# Mutating a helical minibinder against an exo-alpha-sialidase

The starting design is a 67-residue minibinder that lays two helices across strands and loops of its target, an exo-alpha-sialidase from Actinomycetota (possibly a single domain of it).

Target sequence: MTRAFVGCDLGTVEIDLDDEEVVAVVDEPLERSPPPTVDLPLVVAADAHGSTVVAVVDRRPPLVVSHDGGATWREAGAGLPRGVDVAISPDHPDLVLFATEERLHLSRDGGRFWHALAVELPGIAAVSFVA

Starting design: MSEEERQRIENARKVLRLYERIVSAIKSGKRSERRLESLIELGFALMDMLDPELAEEYRKEVEELRQ

Modelled complex:
Amino acid sequence: MTRAFVGCDLGTVEIDLDDEEVVAVVDEPLERSPPPTVDLPLVVAADAHGSTVVAVVDRRPPLVVSHDGGATWREAGAGLPRGVDVAISPDHPDLVLFATEERLHLSRDGGRFWHALAVELPGIAAVSFVA
Amino acid sequence: MSEEERQRIENARKVLRLYERIVSAIKSGKRSERRLESLIELGFALMDMLDPELAEEYRKEVEELRQ
Repeated sequence: MTRAFVGCDLGTVEIDLDDEEVVAVVDEPLERSPPPTVDLPLVVAADAHGSTVVAVVDRRPPLVVSHDGGATWREAGAGLPRGVDVAISPDHPDLVLFATEERLHLSRDGGRFWHALAVELPGIAAVSFVA
Repeated sequence: MSEEERQRIENARKVLRLYERIVSAIKSGKRSERRLESLIELGFALMDMLDPELAEEYRKEVEELRQ
């Protein structure tokens, strides 16, 4: 069972990524590691695991992905709206969660293909795989 | 204190915080009516999951606030 945490207008909630449902409310705000430094314009948020870096940029498509530590990048998330945050699962680095203000999008292949989760949350500001 | 009692107290605190966020959203006036209604619905669904009796009490308070 894979879980993620979402900071939104109702506070911090825990989502089951397989069932695509809210399963808990957490009192505390999300704690995030410092984001990686990304030498690109318009970066809103980023996360990294090993040599993989995923960044949200303030444009469309809203995502760029590097697999060589930020040396080269490709666009990702064609068709997705502008986003606010991104997280890579530390235990399953092919799992990447991308957030817009109201929707969550999950990739299970390192950011190549994205699936919109059925749950909608008001005013999403942050996502994490770690509480 | 028993673990069950600790959980009940924790759940009540979470319900109160959810209620406070709903009240703040209503008073802010920043959202369209549709978005506000969705926030309220989800907020009470979460409260019902945590403490349904307390959720019902706060539901009445929100109804009064919006009237």

Nothing here is measured in a lab: the structures are predicted, and each outcome is a computed judgement of the interface.

Binder Leu18, Arg21, Leu39 and Leu42 gather around target Leu10, and the last two also reach target Pro122 and Leu121, respectively. On a nearby target strand, Val25 meets binder Leu46 and forms a backbone hydrogen bond with binder Lys14. Binder Arg31 and Arg35 make salt bridges with target Asp9 and Glu102, while binder Glu10 sits near the like charge of target Asp27.

Each variant carries mutations in the binder and is compared with the baseline, the best design so far.

## Helix 2 and the target loop around Pro122

The first variant, p.Leu39Ala, ranks far better than the starting design and becomes the baseline. Leucine lies against target Leu10 and Pro122, whereas alanine keeps only Pro122. Around it, binder Leu18 reaches target Val25, binder Arg34 pairs with target Glu120, and binder Arg35 trades target Glu102 for Asp9, although some packing is lost elsewhere. The leucine may have been keeping the helices from settling.

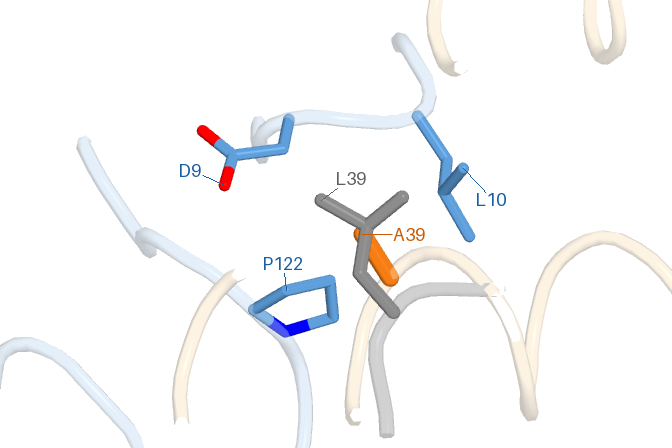
Close-up of p.Leu39Ala, with the old side chain gray, the new one orange, and target Asp9, Leu10 and Pro122 blue. In every panel, a dashed line is a polar contact in that particular model; the text counts only contacts that most of the models share.

Next door, p.Ser38Ile brings a large predicted gain and is carried forward. Serine only grazes target Leu121 and Pro122; isoleucine rests against both, as well as Glu102 and Glu120. Binder Leu42 also picks up target Val22. A hydrophobic side chain probably covers a patch that the small, polar serine leaves open, including the nonpolar stems of the glutamates.

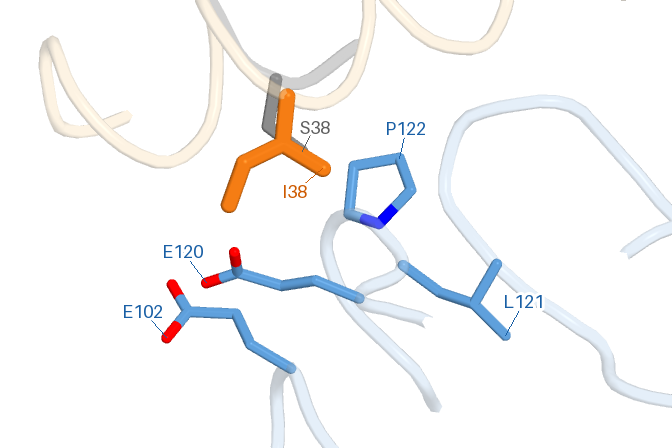
Close-up of p.Ser38Ile with target Glu102, Glu120, Leu121 and Pro122.

## Helix 2 and the target strand around Val25

With p.Leu46Ile, computed binding goes down sharply, so the baseline keeps leucine. The side chain's contact moves from target Val22 to Val25. Binder Arg17 and Arg21 gain contacts with target Asp27, but binder Lys14 loses its hydrogen bond to the Val25 backbone. Isoleucine branches closer to the main chain, and among these neighbours that shape may shift the binder unfavorably.

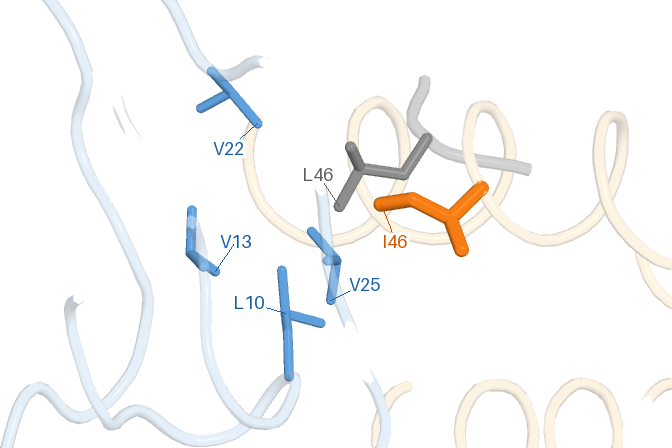
Close-up of p.Leu46Ile with target Leu10, Val13, Val22 and Val25.

One helical turn along, p.Leu50Tyr ranks about the same as the baseline and is not kept. Leucine hardly reaches target Val25, while tyrosine leans on it and hydrogen-bonds to its backbone. Binder Arg31 meanwhile loses its packing against target Asp9. An added hydrogen bond does not necessarily bring a net predicted gain.

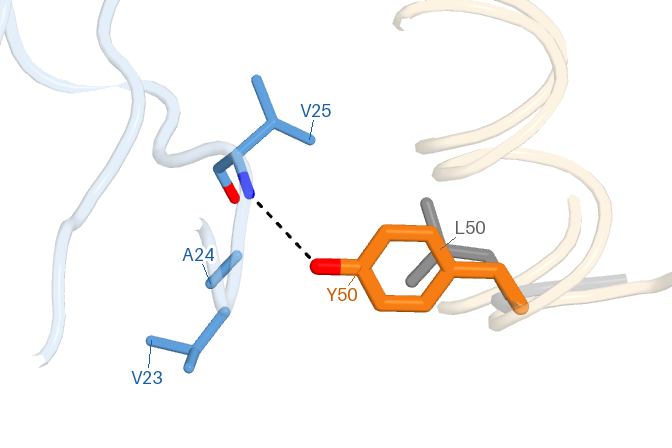
Close-up of p.Leu50Tyr with target Val23, Ala24 and Val25.

## The central patch and its acidic rim

The mutation p.Ala39Val causes a large predicted loss, and alanine stays. The contact between alanine and target Pro122 gives way to a complex that cannot be placed reliably, so there are no new contacts to interpret. Valine's branched beta carbon suits helices poorly and might also crowd this spot.

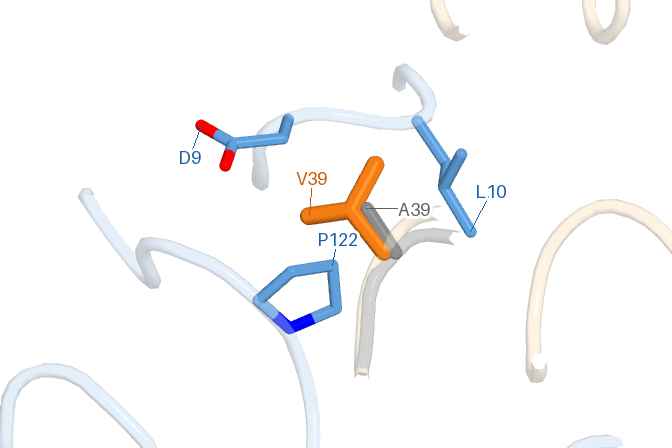
Close-up of p.Ala39Val laid onto the earlier design's pose, with target Asp9, Leu10 and Pro122.

Computed binding is essentially unchanged by p.Leu42Ala, which is set aside. Leucine touches target Leu10, Val22 and Leu121, while alanine merely brushes Leu10 and the Pro122 loop. Binder Leu46 gains contact with target Val25, which may make up for the missing bulk.

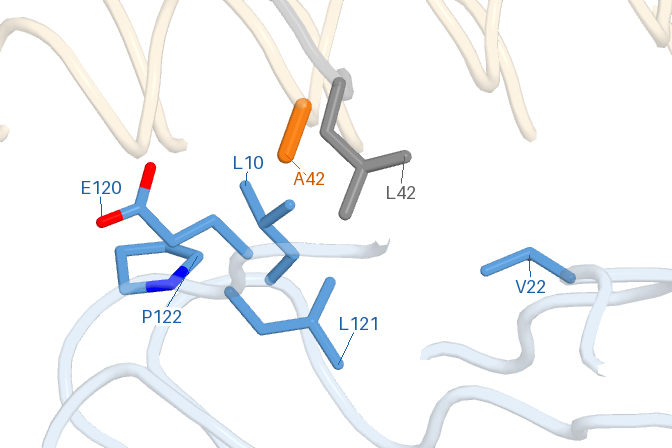
Close-up of p.Leu42Ala with target Leu10, Val22, Glu120, Leu121 and Pro122.

In the binder's loop, p.Arg31Lys ranks about level with the baseline, which stands. Arginine lies against target Asp9 and forms a salt bridge with it; lysine makes only glancing contact. This bridge appears dispensable, perhaps because binder Arg35 also pairs with Asp9.

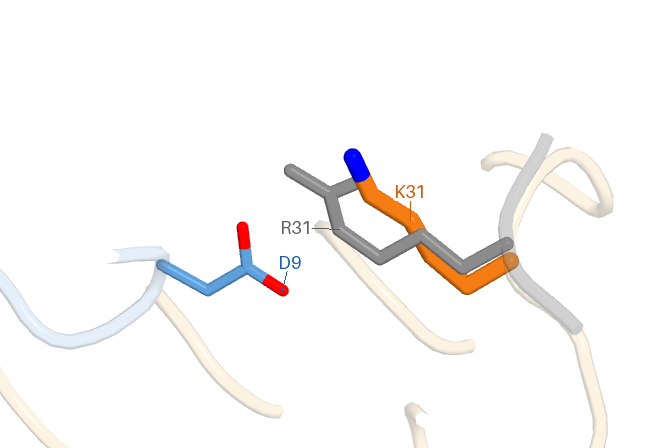
Close-up of p.Arg31Lys with target Asp9.

The p.Arg34Ser variant is predicted to bind far more weakly and is dropped. Arginine forms a salt bridge with target Glu120, and with serine the binder finds no dependable placement. A short, neutral side chain cannot replace that charge pair, which suggests that Arg34 helps to locate helix 2 on the acidic rim.

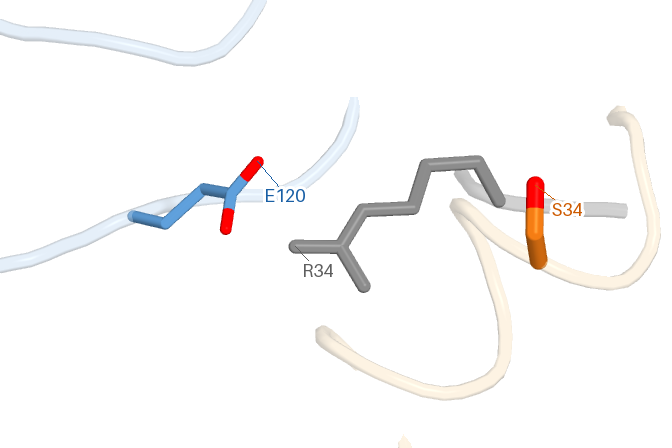
Close-up of p.Arg34Ser laid onto the earlier design's pose, with target Glu120.

With p.Ile38Leu, the modelled interface deteriorates greatly, and isoleucine is retained. The binder adopts another pose, in which residue 38 leaves the patch around target Pro122 and lies along target Val22 through Val25. Since the two side chains are isomers, the original site probably selects for shape as well as hydrophobicity.

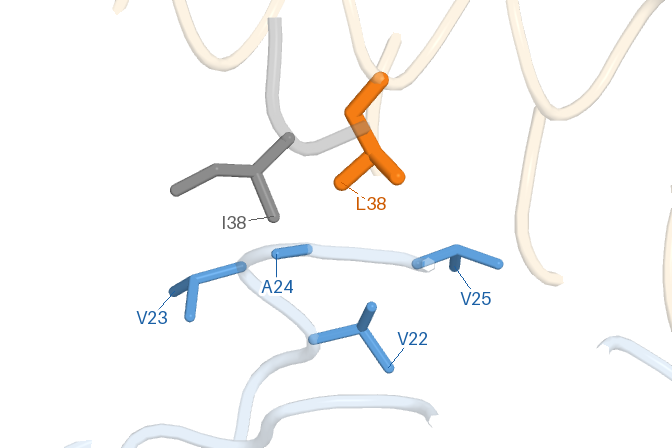
Close-up of p.Ile38Leu with the old binder laid onto the new pose, showing target Val22, Val23, Ala24 and Val25.

A variant combining p.Arg34Lys, p.Ile38Lys and p.Leu42Ile ranks worse and is discarded. Binder Lys34 holds no consistent target contact, and the salt bridge to target Glu120 passes to binder Lys38, which keeps only Pro122 from isoleucine's broad packing. Binder Ile42 exchanges target Val22 for Pro122. Reduced hydrophobic cover is a plausible cost, but the three effects cannot be separated.

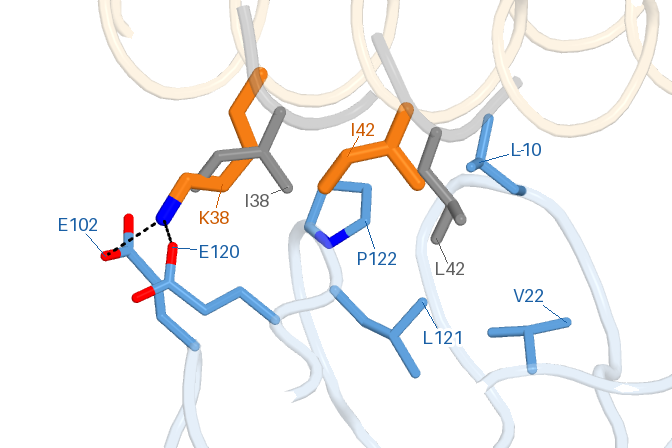
Close-up of p.Leu42Ile and p.Ile38Lys with target Leu10, Val22, Glu102, Glu120, Leu121 and Pro122.

## Both helices near target Val25 and Leu10

On helix 1, p.Lys14Glu produces a large predicted loss and is not adopted. Lysine rests on target Val25 and hydrogen-bonds to its backbone. Glutamate instead meets the target's own Leu42, in a different pose. Its side chain cannot donate a hydrogen bond, and its negative charge may be unwelcome near target Asp27.

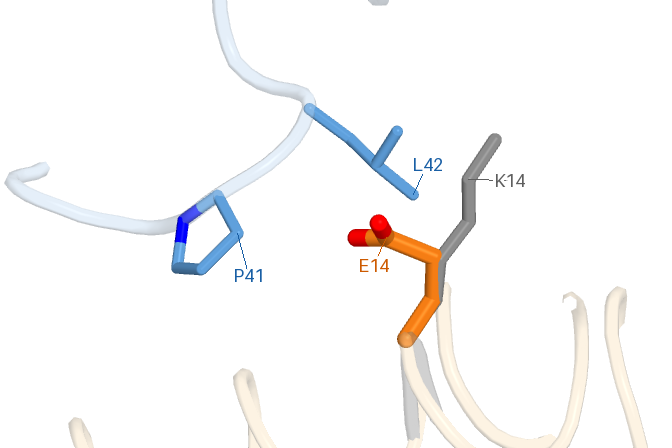
Close-up of p.Lys14Glu with the old binder laid onto the new pose, showing target Pro41 and Leu42.

The mutation p.Arg21Leu makes little difference to the ranking, so arginine remains. Arginine contacts target Leu10 and Gly11, and leucine keeps Leu10. In this baseline, the position seems to contribute mainly nonpolar contact, which either side chain can supply.

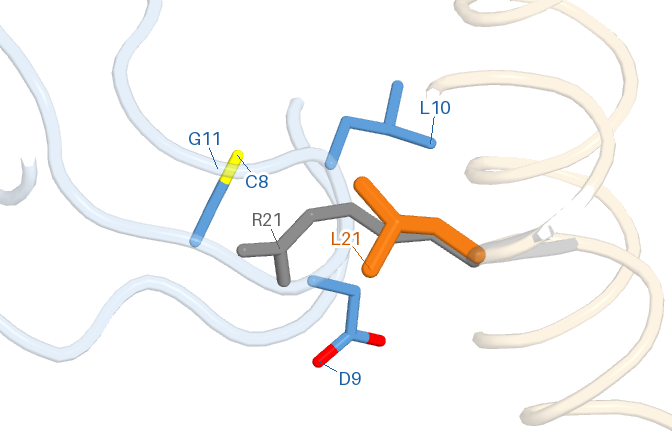
Close-up of p.Arg21Leu with target Cys8, Asp9, Leu10 and Gly11.

Back on helix 2, p.Met49Leu ranks far worse and is rejected. Methionine only skims target Val23; leucine has no lasting target contact, and the binder sits differently. So light an original contact does not explain so large an effect.

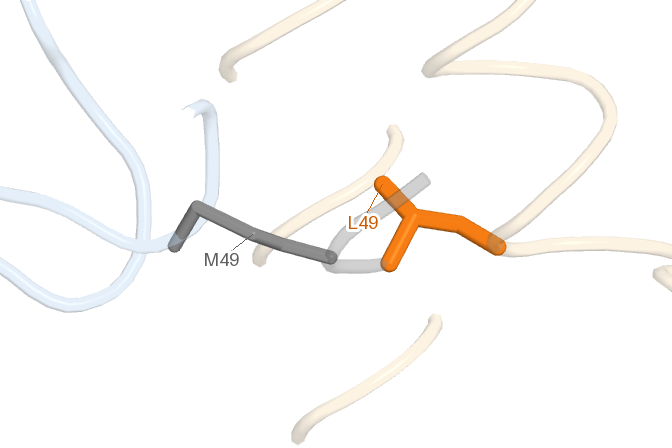
Close-up of p.Met49Leu with the old binder laid onto the new pose and no target residue near enough to draw.

For p.Ala39Met, predicted binding holds roughly steady, and the baseline keeps alanine. Methionine adds target Asp9 and Leu10 to the existing Pro122 contact. Size alone therefore cannot explain this position. Alanine and flexible methionine are both unbranched, whereas leucine and valine each rank far below alanine, so branching may be what fits poorly.

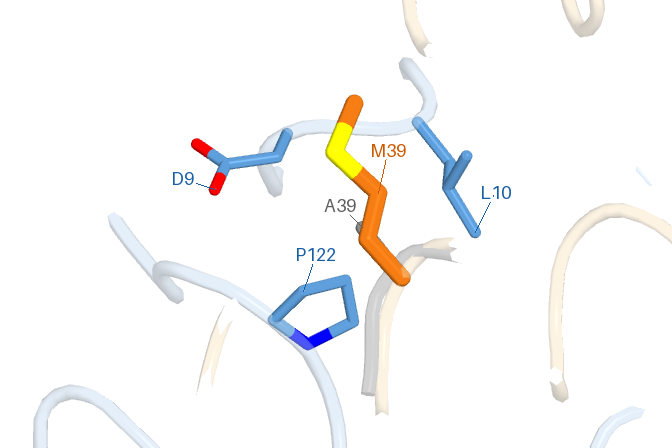
Close-up of p.Ala39Met with target Asp9, Leu10 and Pro122.

## Along the face of helix 2

When p.Leu42Ala, p.Leu46Ile and p.Leu50Tyr come together, the modelled interface improves, and all three enter the baseline. Binder Ala42 gives up leucine's packing, Ile46 spans target Val22 and Val25, and binder Tyr50 hydrogen-bonds to the Val25 backbone. Binder Met49 now meets target Val22, and binder Arg21 gains a salt bridge and a backbone hydrogen bond with target Asp27.

Taken singly, two of these mutations are neutral and p.Leu46Ile is a large predicted loss, so their effects do not simply add. Less bulk at position 42 may let the others settle against the strand, but the credit belongs to the combination.

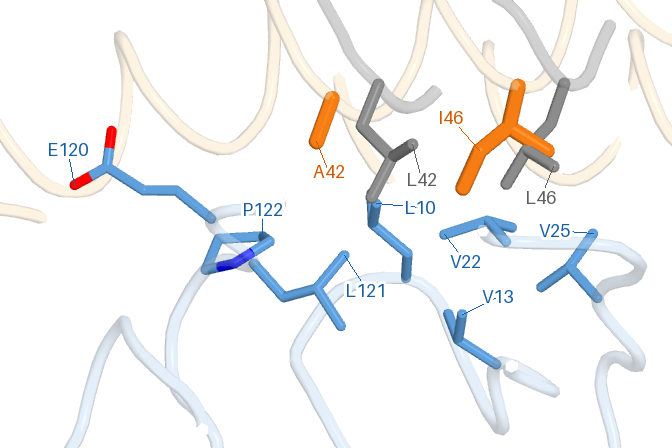
Close-up of p.Leu42Ala and p.Leu46Ile with target residues including Leu10, Val22, Val25 and Leu121.

Against this baseline, p.Arg34Ala, p.Ile38Thr and p.Ile46Met together send computed binding steeply down, and none is kept. Binder Ala34 loses arginine's salt bridge, which in this baseline is with target Glu102, and the smaller Thr38 no longer presses against that glutamate. Binder Met46 adds target Leu10 and Val13 to its contacts. Letting go of Glu102 may outweigh that wider reach, though no single mutation can be blamed.

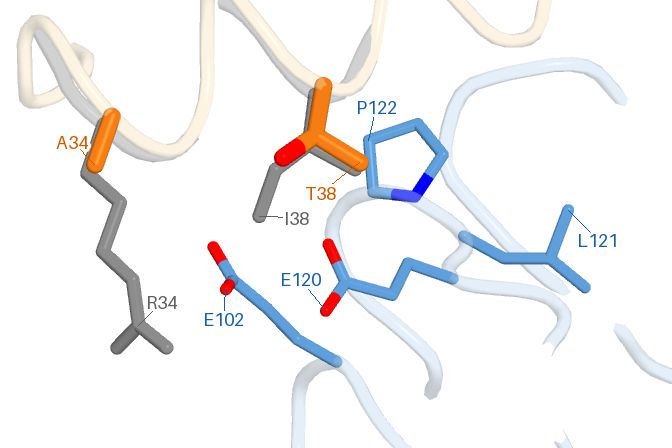
Close-up of p.Ile38Thr and p.Arg34Ala with target Glu102, Glu120, Leu121 and Pro122.

The variant carrying p.Arg35Gln, p.Ile38Met and p.Ala42Thr is predicted to bind much more weakly, leaving the baseline in place. Binder Gln35 loses the salt bridge to target Asp9, binder Met38 keeps isoleucine's partners, and binder Thr42 closes in on target Leu10 and Pro122. Farther off, binder Arg21 releases target Asp27 and binder Met49 leaves target Val22. Lost charge pairs or a displaced helix could be responsible, but the mutations are not tested apart.

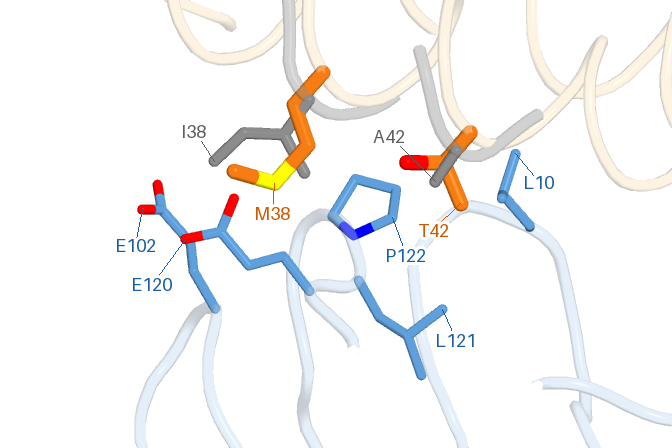
Close-up of p.Ile38Met and p.Ala42Thr with target Leu10, Glu102, Glu120, Leu121 and Pro122.

On its own, p.Ile46Val ranks worse, so isoleucine stays. Valine, one carbon smaller, holds target Val25 but loses Val22. Both side chains are beta-branched, which points to reach as isoleucine's advantage in this setting.

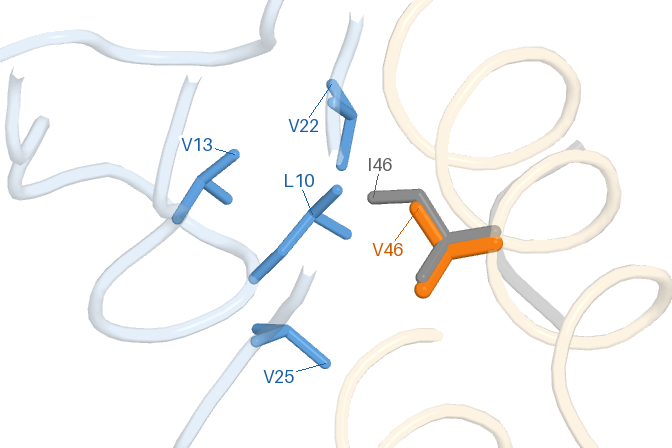
Close-up of p.Ile46Val with target Leu10, Val13, Val22 and Val25.

## The whole interface

The best design overall carries p.Ser38Ile, p.Leu39Ala, p.Leu42Ala, p.Leu46Ile and p.Leu50Tyr. It ranks far better than the start, and its interface is predicted with confidence.

Final design: MSEEERQRIENARKVLRLYERIVSAIKSGKRSERRLEIAIEAGFAIMDMYDPELAEEYRKEVEELRQ

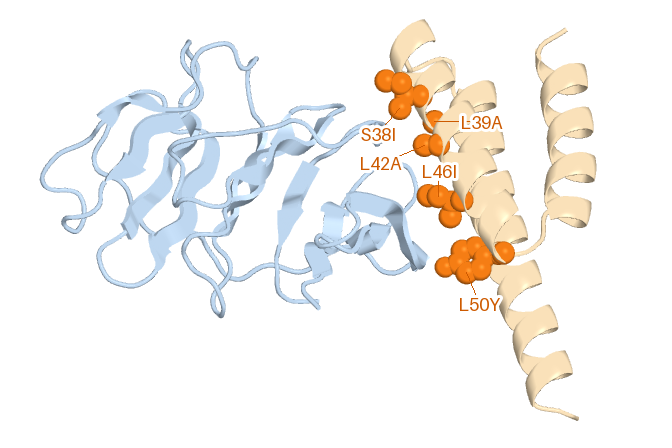
The final complex, with the target pale blue, the binder pale orange and the side chains that differ from the start as orange spheres.

The predictions favor a binder that covers the target's Leu10, Pro122 loop and Val22 to Val25 strand with closely fitting hydrophobic side chains. On the binder, the clearest preferences are isoleucine at 38 and an unbranched residue at 39, where alanine suffices. Ile46 is favored when it spans target Val22 and Val25, as it does alongside binder Ala42 and Tyr50.

Around that core, the predictions favor hydrogen bonds to the target's Val25 backbone, supplied by binder Lys14 and Tyr50, and positive charges facing target Asp9, Asp27, Glu102 and Glu120. Among the binder's arginines, Arg34 has the strongest support. Arg31 tolerates lysine, and Arg21 tolerates leucine, at least before it pairs with target Asp27.

The binder changes to avoid are glutamate at 14, serine at 34, leucine at 38 or 49, leucine or valine at 39, valine at 46, and isoleucine at 46 introduced alone. Even conservative swaps can bring large predicted losses on this surface, so each mutation is best judged together with its neighbours.